Interviewer: Which surface of the target does the binder cover?

Designer: The target is an HNH endonuclease family protein from Enterobacteriaceae, and the sequence shown may be one domain of it. The antibody covers an early helix around Gln9 to Phe19, a stretch from Glu25 to Leu37 with charged and proline-rich parts, and a helix from Pro83 to Leu90. That gives it greasy patches, acids at Glu25, Asp26 and Glu29, and a basic Arg31.

Interviewer: Here are the starting sequences, numbered sequentially along each chain.
Target: MPFDSVINQINQHADNSGFIAALDEDLYEPRPNQVNLIKAILLRLDMEQQDESVIKTYTGRITIEHILPQALVNEYWINRFQPQEHVYWLHKIGNLTLISGSKNSEAQHYDFIKKKSIYEKLNSKSSFDLTKDVCNSSEWGLAELKMRHEKNENAIEEALVGLTYLKSSTRNNVAVELSKS
Starting antibody, heavy and light variable domains: VH: DVQLQESGPSLVKPSQTLSLTCSVTGDSIKFLSVSWIRKFPGNRLEYMGYVNILGGADYNPSLKSRISITRDTSKNQYYLDLNSVTTEDTATYYCANMKRGYWGQGTLVTVSA VL: DIVLTQSPATLSVTPGNSVSLSCRASQSVGYFFHWYQQKSHESPRLLIKAILLLMSGIPSRFSGSGSGTDFTLSINSVETEDFGMYFCQQSNEDTDTFGGGTKLEIK

Predicted complex (target, then binder):
Amino acid sequence: MPFDSVINQINQHADNSGFIAALDEDLYEPRPNQVNLIKAILLRLDMEQQDESVIKTYTGRITIEHILPQALVNEYWINRFQPQEHVYWLHKIGNLTLISGSKNSEAQHYDFIKKKSIYEKLNSKSSFDLTKDVCNSSEWGLAELKMRHEKNENAIEEALVGLTYLKSSTRNNVAVELSKS
Amino acid sequence: DVQLQESGPSLVKPSQTLSLTCSVTGDSIKFLSVSWIRKFPGNRLEYMGYVNILGGADYNPSLKSRISITRDTSKNQYYLDLNSVTTEDTATYYCANMKRGYWGQGTLVTVSA
Amino acid sequence: DIVLTQSPATLSVTPGNSVSLSCRASQSVGYFFHWYQQKSHESPRLLIKAILLLMSGIPSRFSGSGSGTDFTLSINSVETEDFGMYFCQQSNEDTDTFGGGTKLEIK
């Protein structure tokens, strides 16, 4: 399914209050149509962080990345998350981001310092502003995850309000301009 | 509170299409995903399919050639169609939102000549 | 498909005693692993989500544990209302699967 089509569905059909409530549920699932929904949401968040003067296209393979890894085996994560916190937050929008390239199951359990180094290398070739924002943190614990979760929900809510405003006050020309940025 | 309820025929003849409705109250299905699950005689549970909040459907590969799950958001209903049924399709059929643990009461469908 | 094998098939217990129900997956399922209870003539009831998250309204005598391929549902001090069928379920792939069930019955 084309990502542009899913993004358009998000912009056209979502009730803001109901859609934000759905984002509070566990978002990540391995089902193909759910993976496409998650990628579309994260791409929409990435677009919200872009400079309006910059035209950006997404090329190559895009992978959903868990910042707090699915396997709680590295002492970095064990020391920062209790098991109850790990399972609660693992699949929430605050813990998901995008990277270019294929998933690496062994890299999934790296500590945040090593993950950050990898994200910075990947972003030098095919960058996601959403992931650059993660790299601005010096550490990653429950407080950082919760803050990002709220930030992501607020950013989607503001994007939906902004798009509605543009549709009601400026027609297709402005909408086309925003889709190019 | 969110409630789901299955409805449809209790008896279907072999080779016909089994059609069931899942009616949802207490929330809009625009924001509530639905799975269809069936329980065979002998207590075996089988996942049939899943529809996400944007209407994207994923089906069990074993049923993919004969299953369709659709919805009508204005009626707040999901629909299950299972084509070309046999006696092996006799089961209790459930609609559910599995993430929140909301299950319908289930409806027994018997496939018999 | 990921096969879930529950053991024992039947577990007889005197109320007040504690029990553990086992479920083994044919491959790793991460945290996409859940426990259900189903009593006669009722719908399945989600007890525990993601191995260890106790659902609202479920008594604290229920708990879940395990990782990878081996999972356990524990019931501390079984009560008469706990008798019935218990199923494990995985959602780690695009096709969910369920275990064959464990029947918990009065001894």
């Amino acid at each position: 399914m084309p990502f542009d089509s899913v993004i358009n569905q998000i912009n056209q059909h979502a009730d803001n209050s109901g859609f934000i409530a759905a984002l509070d549920e566990d978002l990540y699932e391995p089902r193909p149509n759910q993976v496409n929904l998650i990628k579309a949401i994260l791409l929409r968040l990435d677009m919200e962080q872009q400079d309006e003067s910059v035209i950006k296209t997404y090329t190559g393979r895009i992978t959903i990345e868990h910042i707090l890894p699915q396997a709680l085996v590295n002492e970095y994560w064990i020391n920062r998350f209790q098991p109850q916190e790990h399972v609660y937050w693992l699949h929430k929008i605050g813990n998901l981001t995008l990277i270019s390239g294929s998933k690496n199951s062994e890299a999934q359990h790296y500590d945040f310092i090593k993950k950050k180094s990898i994200y910075e290398k990947l972003n030098s070739k095919s960058s996601f502003d959403l992931t650059k924002d993660v790299c601005n943190s010096s550490e990653w614990g429950l407080a950082e995850l919760k803050m990002r979760h709220e930030k992501n929900e607020n950013a989607i809510e503001e994007a939906l309000v902004g798009l509605t405003y543009l549709k009601s006050s400026t027609r297709n020309n402005v909408a086309v301009e925003l889709s190019k940025s | 509170d969110v409630q789901l309820q299955e409805s449809g025929p209790s008896l279907v003849k072999p080779s016909q299409t089994l059609s069931l409705t899942c009616s949802v109250t207490g929330d809009s299905i625009k924001f509530l995903s639905v799975s269809w699950i069936r329980k065979f005689p002998g207590n075996r549970l089988e996942y049939m399919g899943y529809v996400n909040i944007l209407g994207g459907a994923d089906y069990n590969p074993s049923l993919k050639s004969r299953i369709s799950i659709t919805r009508d958001t204005s009626k707040n209903q999901y629909y299950l169609d299972l084509n070309s049924v046999t006696t092996e399709d006799t089961a209790t059929y459930y609609c559910a939102n599995m993430k929140r643990g909301y299950w319908g009461q289930g409806t027994l469908v018997t496939v018999s000549a | 498909d990921i096969v879930l094998t529950q053991s024992p098939a039947t577990l007889s217990v005197t109320p007040g005693n504690s029990v553990s129900l086992s479920c083994r997956a044919s491959q790793s399922v991460g945290y996409f692993f859940h426990w259900y209870q189903q009593k006669s003539h009722e719908s399945p009831r989600l007890l525990i989500k993601a191995i260890l998250l106790l659902m609202s309204g479920i008594p604290s005598r229920f708990s879940g544990s395990g990782s990878g391929t081996d999972f356990t549902l524990s019931i501390n001090s079984v009560e008469t209302e706990d008798f019935g069928m218990y199923f494990c379920q995985q959602s780690n792939e695009d096709t969910d699967t369920f275990g064959g069930g464990t029947k918990l019955e009065i001894k």

Designer: One caution covers everything below: the structures and the binding effects are all computed, not measured, and may be wrong.

Interviewer: The starting design is the first parent. What happens with heavy A57E + light F32S?

Designer: This candidate is expected to reduce affinity by a large margin, so the parent stays. In the parent, heavy Ala57, in CDR-H2, makes a backbone hydrogen bond to target Asn33, and light Phe32, in CDR-L1, lies against Tyr28, Pro30 and His91. The model gives no trustworthy placement for the pair, so new contacts can't be read. Serine is small and polar, probably a poor stand-in for phenylalanine here, but the two effects can't be separated.

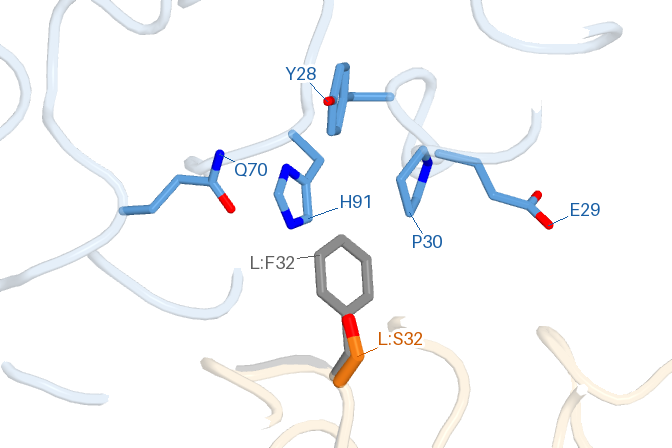
Close-up of light F32S, with the old side chain gray, the new one orange and target residues including Tyr28, Pro30 and His91 blue. These views use one predicted model apiece and draw its polar contacts as dashes; some don't hold up in repeat predictions, and the text doesn't count them.

Interviewer: And heavy I53V + light Y31L + light D94P?

Designer: Together they are expected to reduce affinity, and the parent is kept. Heavy Ile53, in CDR-H2, packs on Phe19; Val53 only grazes Leu37. Light Tyr31, in CDR-L1, bonds to His86 and packs on His86, Val87 and Leu90, while Leu31 keeps just Val87 and Leu90. Light Asp94, in CDR-L3, trades its packing on Pro32 for a glancing touch on Arg31. All three sites lose contact, so the blame stays shared.

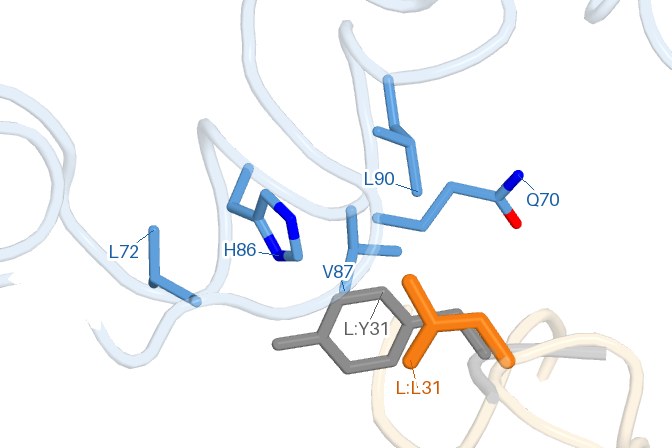
Close-up of light Y31L beside target residues His86, Val87 and Leu90.

Interviewer: Next, heavy D58Y + light K49R + light D94E.

Designer: Affinity is again expected to be reduced, and nothing is carried forward. Heavy Asp58, in CDR-H2, packs on Arg31 and Asn33 and hydrogen-bonds to the backbone of Asn33; Tyr58 hardly meets Asn33. The light-chain substitutions are milder: Arg49, a framework residue, keeps the salt bridge with Asp26 but sits near the like charge of target Lys92, and Glu94 still packs on Pro32. Ala57 also loses its backbone bond to Asn33. The weakened hold on Asn33 is a plausible cause, not an isolated one.

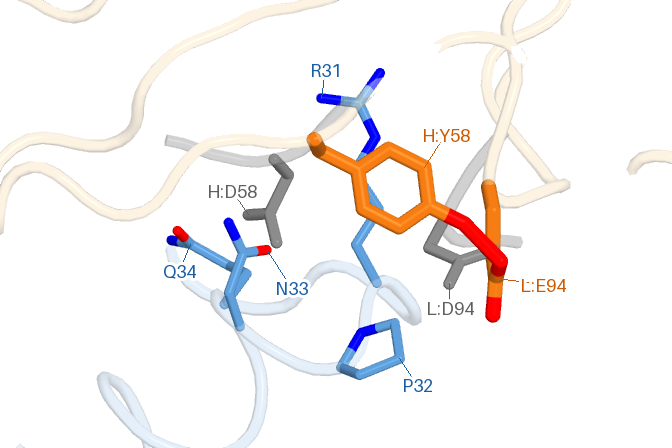
Close-up of heavy D58Y and light D94E near target residues Arg31, Pro32 and Asn33.

Interviewer: What does heavy L54I do by itself?

Designer: It is expected to enhance affinity, and Ile54 becomes part of the new parent. Leu54, in CDR-H2, packs on target Leu37; Ile54 covers Gln9 as well, and heavy Lys30 now rests on His13. Leucine and isoleucine are about equally greasy, so the benefit probably comes from shape.

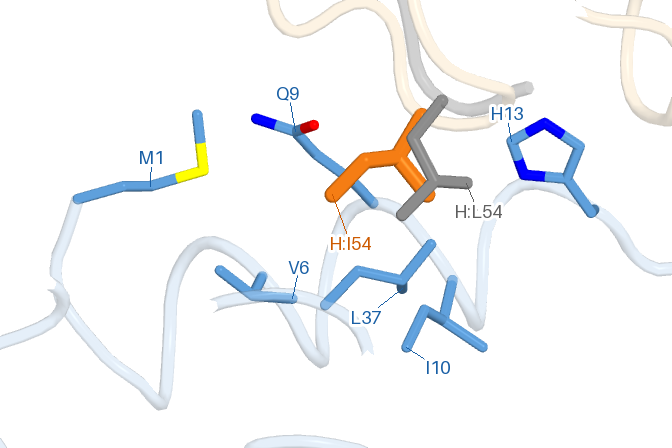
Close-up of heavy L54I among target residues Gln9, His13 and Leu37.

Interviewer: From that parent, how does heavy K30R + heavy I54L fare?

Designer: The prediction is reduced affinity, so Lys30 and Ile54 remain. Arg30, in CDR-H1, makes only slight contact with Gln12 and His13, where Lys30 packs on His13. Leu54 touches Val6, Gln9 and Leu37, more neighbors than Ile54 has, so counting contacts at that site doesn't explain the loss. Elsewhere, heavy Asp58 loses both its hydrogen bond to Asn33 and its packing there, which may matter more.

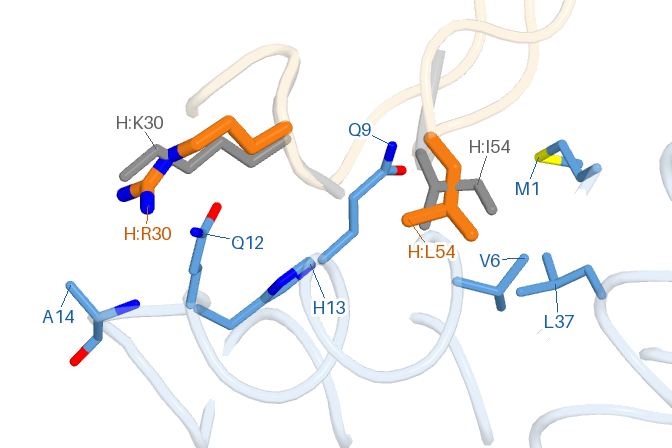
Close-up of heavy K30R and heavy I54L near target residues Val6, Gln9, His13 and Leu37.

Interviewer: Heavy D58P is a single substitution. What follows from it?

Designer: A large expected reduction in affinity; the parent keeps Asp58. That residue hydrogen-bonds to Asn33 and packs on it. With Pro58 the predicted arrangement is too uncertain to interpret. Proline's side chain has no polar group to replace the lost bond, which is a likely reason for the drop.

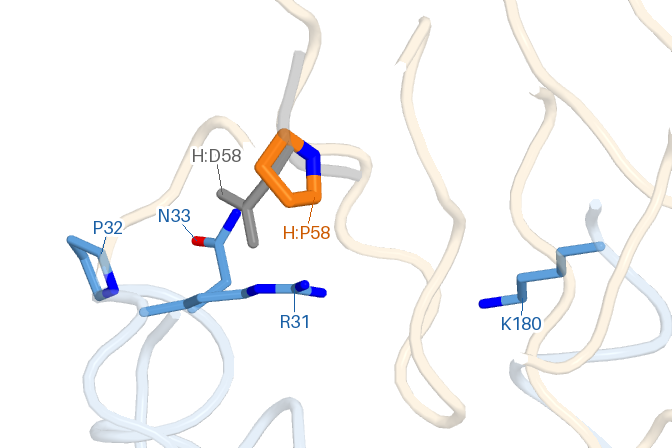
Close-up of heavy D58P beside target residues Arg31, Pro32 and Asn33.

Interviewer: Consider heavy Y50D + heavy G56L, both in CDR-H2.

Designer: This pair is expected to enhance affinity, and both substitutions join the parent. Tyr50 packs on Arg31 and bonds to Gln34; Asp50 gives up the Gln34 bond but forms a salt bridge with Arg31. Gly56 scarcely meets Asn33, whereas Leu56 packs on it. The acid facing a basic residue is an appealing explanation, though the pair doesn't show how much each member contributes.

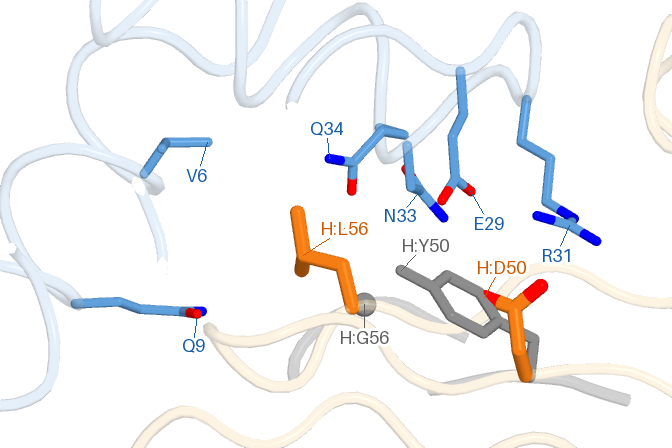
Close-up of heavy Y50D and heavy G56L near target residues Arg31, Asn33 and Gln34.

Interviewer: What about heavy S33D?

Designer: It is expected to leave affinity about the same, so the parent stands. Ser33, in CDR-H1, has no lasting contact with the target. Asp33 comes close to Glu29, another acid, while heavy Arg71 gains a hydrogen bond to His13. Repulsion between the acids may offset that new bond.

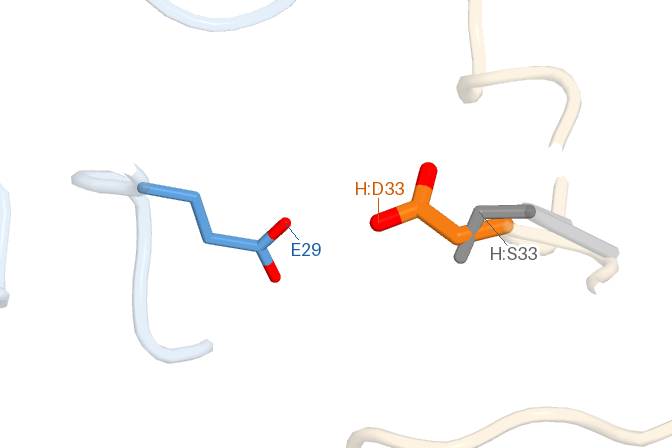
Close-up of heavy S33D beside target residue Glu29.

Interviewer: Now three at once: heavy F31Y + heavy I54L + light F32Y.

Designer: Affinity is expected to be reduced, and none of the three is kept. Tyr31, in CDR-H1, packs on His13, Gly18 and Phe19 just as Phe31 does. Leu54 adds Gln9 and His13 to its contact with Leu37, and light Tyr32 keeps its neighbors and gains a bond to His91. Locally that looks favorable. The visible cost is elsewhere: heavy Asn52 loses its hydrogen bond to the backbone of Asn33, which may explain part of the decline.

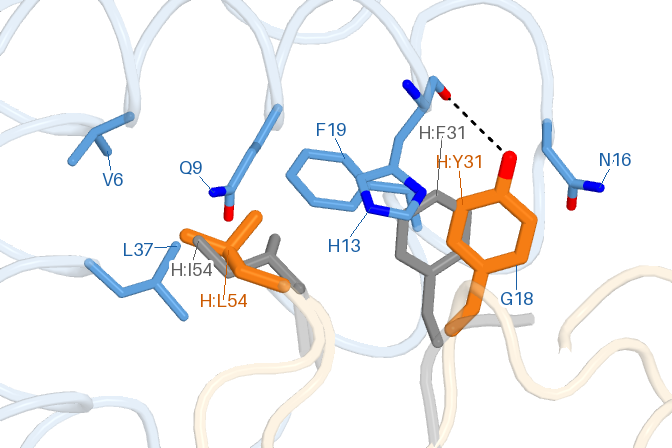
Close-up of heavy F31Y and heavy I54L against target residues His13, Gly18, Phe19 and Leu37.

Interviewer: And heavy I54W + light D96R?

Designer: Another expected reduction in affinity, with the parent unchanged. Trp54 still packs on Leu37 and adds Phe19. Light Asp96, in CDR-L3, forms a salt bridge with Arg31; Arg96 pairs with Glu29 instead and places its positive charge near Arg31. That like-charge clash is a reasonable suspect, but the bulky tryptophan can't be cleared. Asn52 again loses its bond to Asn33.

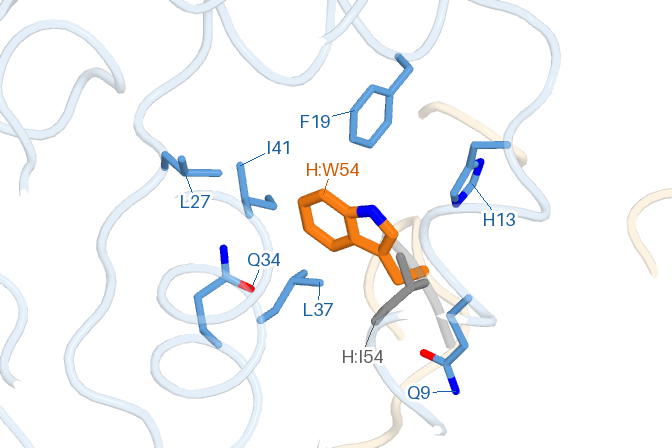
Close-up of heavy I54W near target residues Phe19 and Leu37.

Interviewer: How does heavy A57G + heavy D58T + light F32V compare?

Designer: Its expected affinity is about equal to the parent's, so the parent is retained. Thr58 preserves the hydrogen bonds to Asn33 and the packing around it, probably because it is still polar. Gly57 shifts its backbone bond from Asn33 to Ser181. Light Val32 merely brushes Pro30 and His91, and light Tyr31 loses its bond to His86. Heavy Leu56 gains contact with Val6, so gains and losses may cancel.

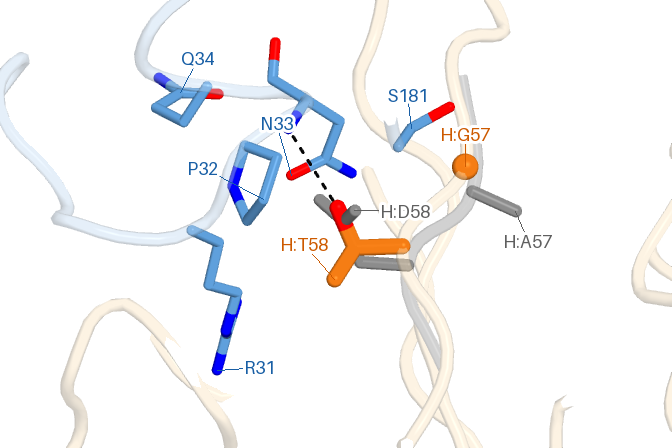
Close-up of heavy A57G and heavy D58T near target residues Arg31, Asn33 and Ser181.

Interviewer: Then heavy N52D + light D96E.

Designer: Affinity is expected to be greatly reduced, and the parent holds. Asn52, in CDR-H2, hydrogen-bonds to the backbone of Asn33; Asp52 bonds to Gln34 instead. Glu96 keeps the salt bridge with Arg31. Heavy Tyr47 and Asp50 no longer pack on Arg31, nor Leu56 on Asn33. Losing the Asn52 anchor may contribute, although the double change proves nothing about either site.

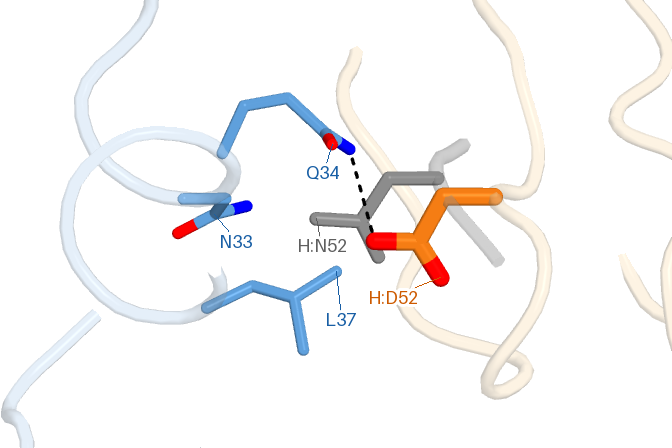
Close-up of heavy N52D beside target residues Asn33, Gln34 and Leu37.

Interviewer: Heavy I54R stands alone. What is its effect?

Designer: It is expected to reduce affinity severely, and Ile54 stays. Ile54 packs on Leu37, but the model can't place the Arg54 complex reliably. A positive charge is probably unwelcome in this greasy pocket.

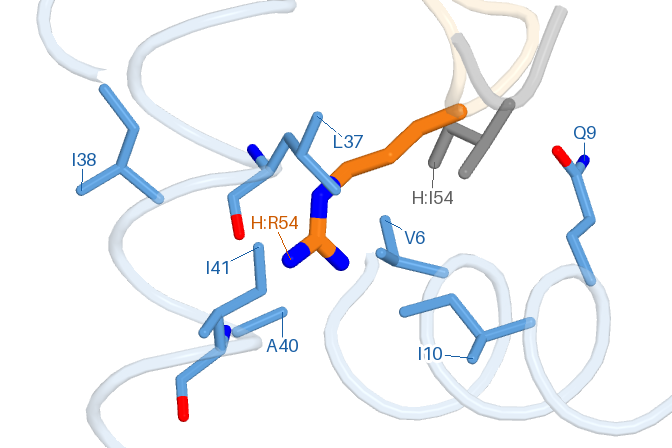
Close-up of heavy I54R, laid onto the parent's pose, near target residues Val6, Gln9, Ile10 and Leu37.

Interviewer: Light Y31F + light D96E?

Designer: The pair is expected to reduce affinity and isn't adopted. Phe31 still packs on His86 and Val87, but loses contact with Leu90 and the hydrogen bond to His86, since phenylalanine lacks tyrosine's hydroxyl. Glu96 retains the bridge to Arg31. The missing bond is the clearer change, though the longer acid may also play a part.

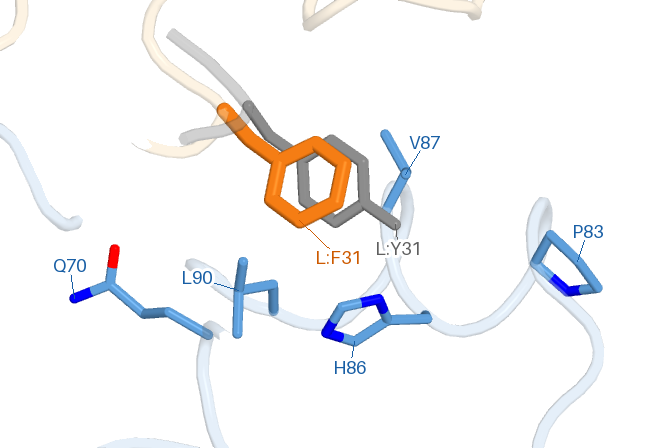
Close-up of light Y31F near target residues His86, Val87 and Leu90.

Interviewer: What of light N92G + light E93S + light D94K, all in CDR-L3?

Designer: This trio is expected to enhance affinity, and all three enter the parent. Gly92 and Ser93 only skim Pro30, as Asn92 and Glu93 do, and Lys94 packs on Pro32 just as Asp94 does. Light Lys49 even loses its salt bridge with Asp26. The contacts don't explain the gain, and it belongs to the set.

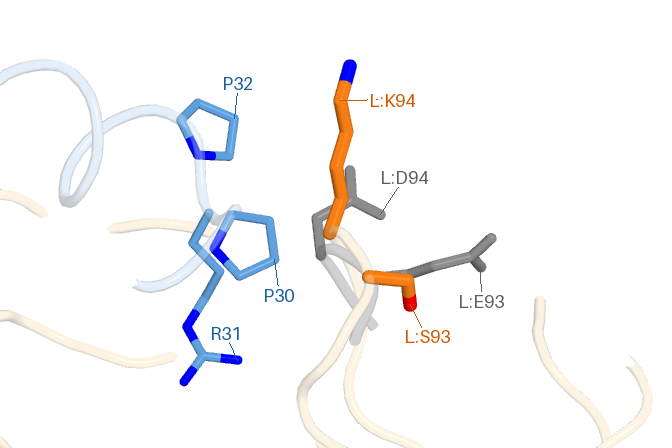
Close-up of light E93S and light D94K near target residues Pro30, Arg31 and Pro32.

Interviewer: From there, heavy D50F + light F32K?

Designer: A large expected reduction in affinity, so Asp50 and Phe32 stay. Phe50 still packs on Arg31 but has no charge to sustain the salt bridge. Light Lys32 keeps only His91, where Phe32 also covers Tyr28, Glu29 and Pro30. Both sites lose something, and their shares are unknown.

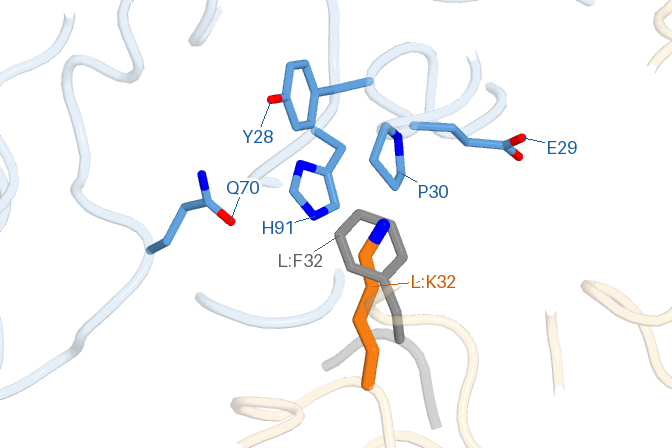
Close-up of light F32K beside target residues Tyr28, Glu29, Pro30 and His91.

Interviewer: And light F32M, alone?

Designer: It is expected to make little difference to affinity, and the parent keeps Phe32. Met32 packs on Glu29 and Pro30 but gives up Tyr28 and His91, while light Lys49 regains its salt bridge with Asp26. Methionine is also greasy, which may be why it serves about as well.

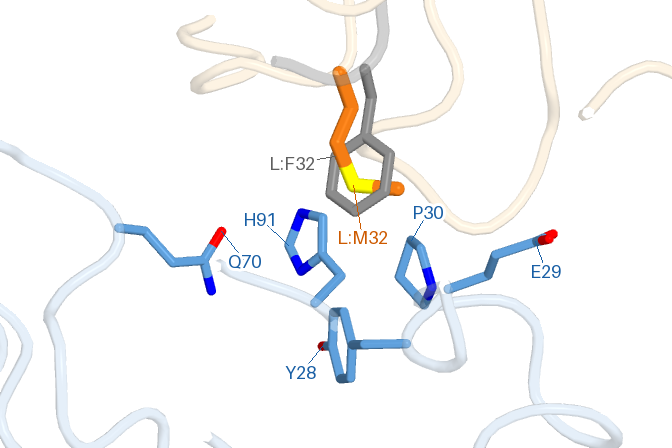
Close-up of light F32M near target residues Tyr28, Glu29, Pro30 and His91.

Interviewer: Which design finishes as the overall best?

Designer: The parent carrying heavy Y50D + L54I + G56L and light N92G + E93S + D94K. Its predicted affinity is far better than that of the starting design.
Final antibody, heavy and light variable domains: VH: DVQLQESGPSLVKPSQTLSLTCSVTGDSIKFLSVSWIRKFPGNRLEYMGDVNIIGLADYNPSLKSRISITRDTSKNQYYLDLNSVTTEDTATYYCANMKRGYWGQGTLVTVSA VL: DIVLTQSPATLSVTPGNSVSLSCRASQSVGYFFHWYQQKSHESPRLLIKAILLLMSGIPSRFSGSGSGTDFTLSINSVETEDFGMYFCQQSGSKTDTFGGGTKLEIK

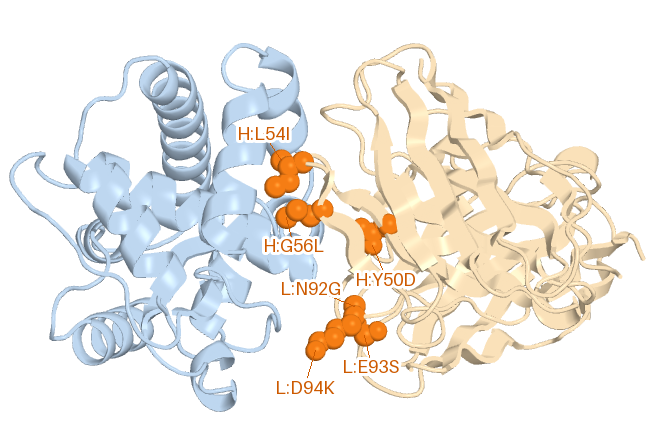
The whole final complex, with the target pale blue, the binder pale orange and the side chains that differ from the start shown as orange spheres.

Interviewer: So what does this target want from a binder?

Designer: At heavy 54, facing Gln9 and Leu37, the predictions favor isoleucine. Its gain over leucine and the heavy loss with arginine are both isolated; tryptophan appears only in a losing pair. Around Asn33, they favor a polar side chain at heavy 58 that can hydrogen-bond, aspartate or perhaps threonine, and clearly disfavor proline. Keeping Asn52 looks prudent, as does a small residue at heavy 57, though neither site was tested alone.

Arg31 suits acids at heavy 50 and light 96. Support for Asp50 comes from a winning pair, and Glu96 keeps the bridge yet appears only in losing pairs, so aspartate is the safer choice there. Across from Glu25 and Glu29, basic heavy Arg100 and Lys99 fit by charge, though neither was varied. An added acid at heavy 33, near Glu29, brings no expected benefit.

On the light chain, position 32 favors a greasy side chain: methionine matches phenylalanine, while serine and lysine occur only in badly losing pairs. Tyr31 seems worth keeping for His86 and its neighbors, with some doubt, because one candidate loses that bond at no overall cost. Gly92, Ser93 and Lys94 are best treated as a set. Above all, the predictions advise against a charge at heavy 54 or a proline at heavy 58.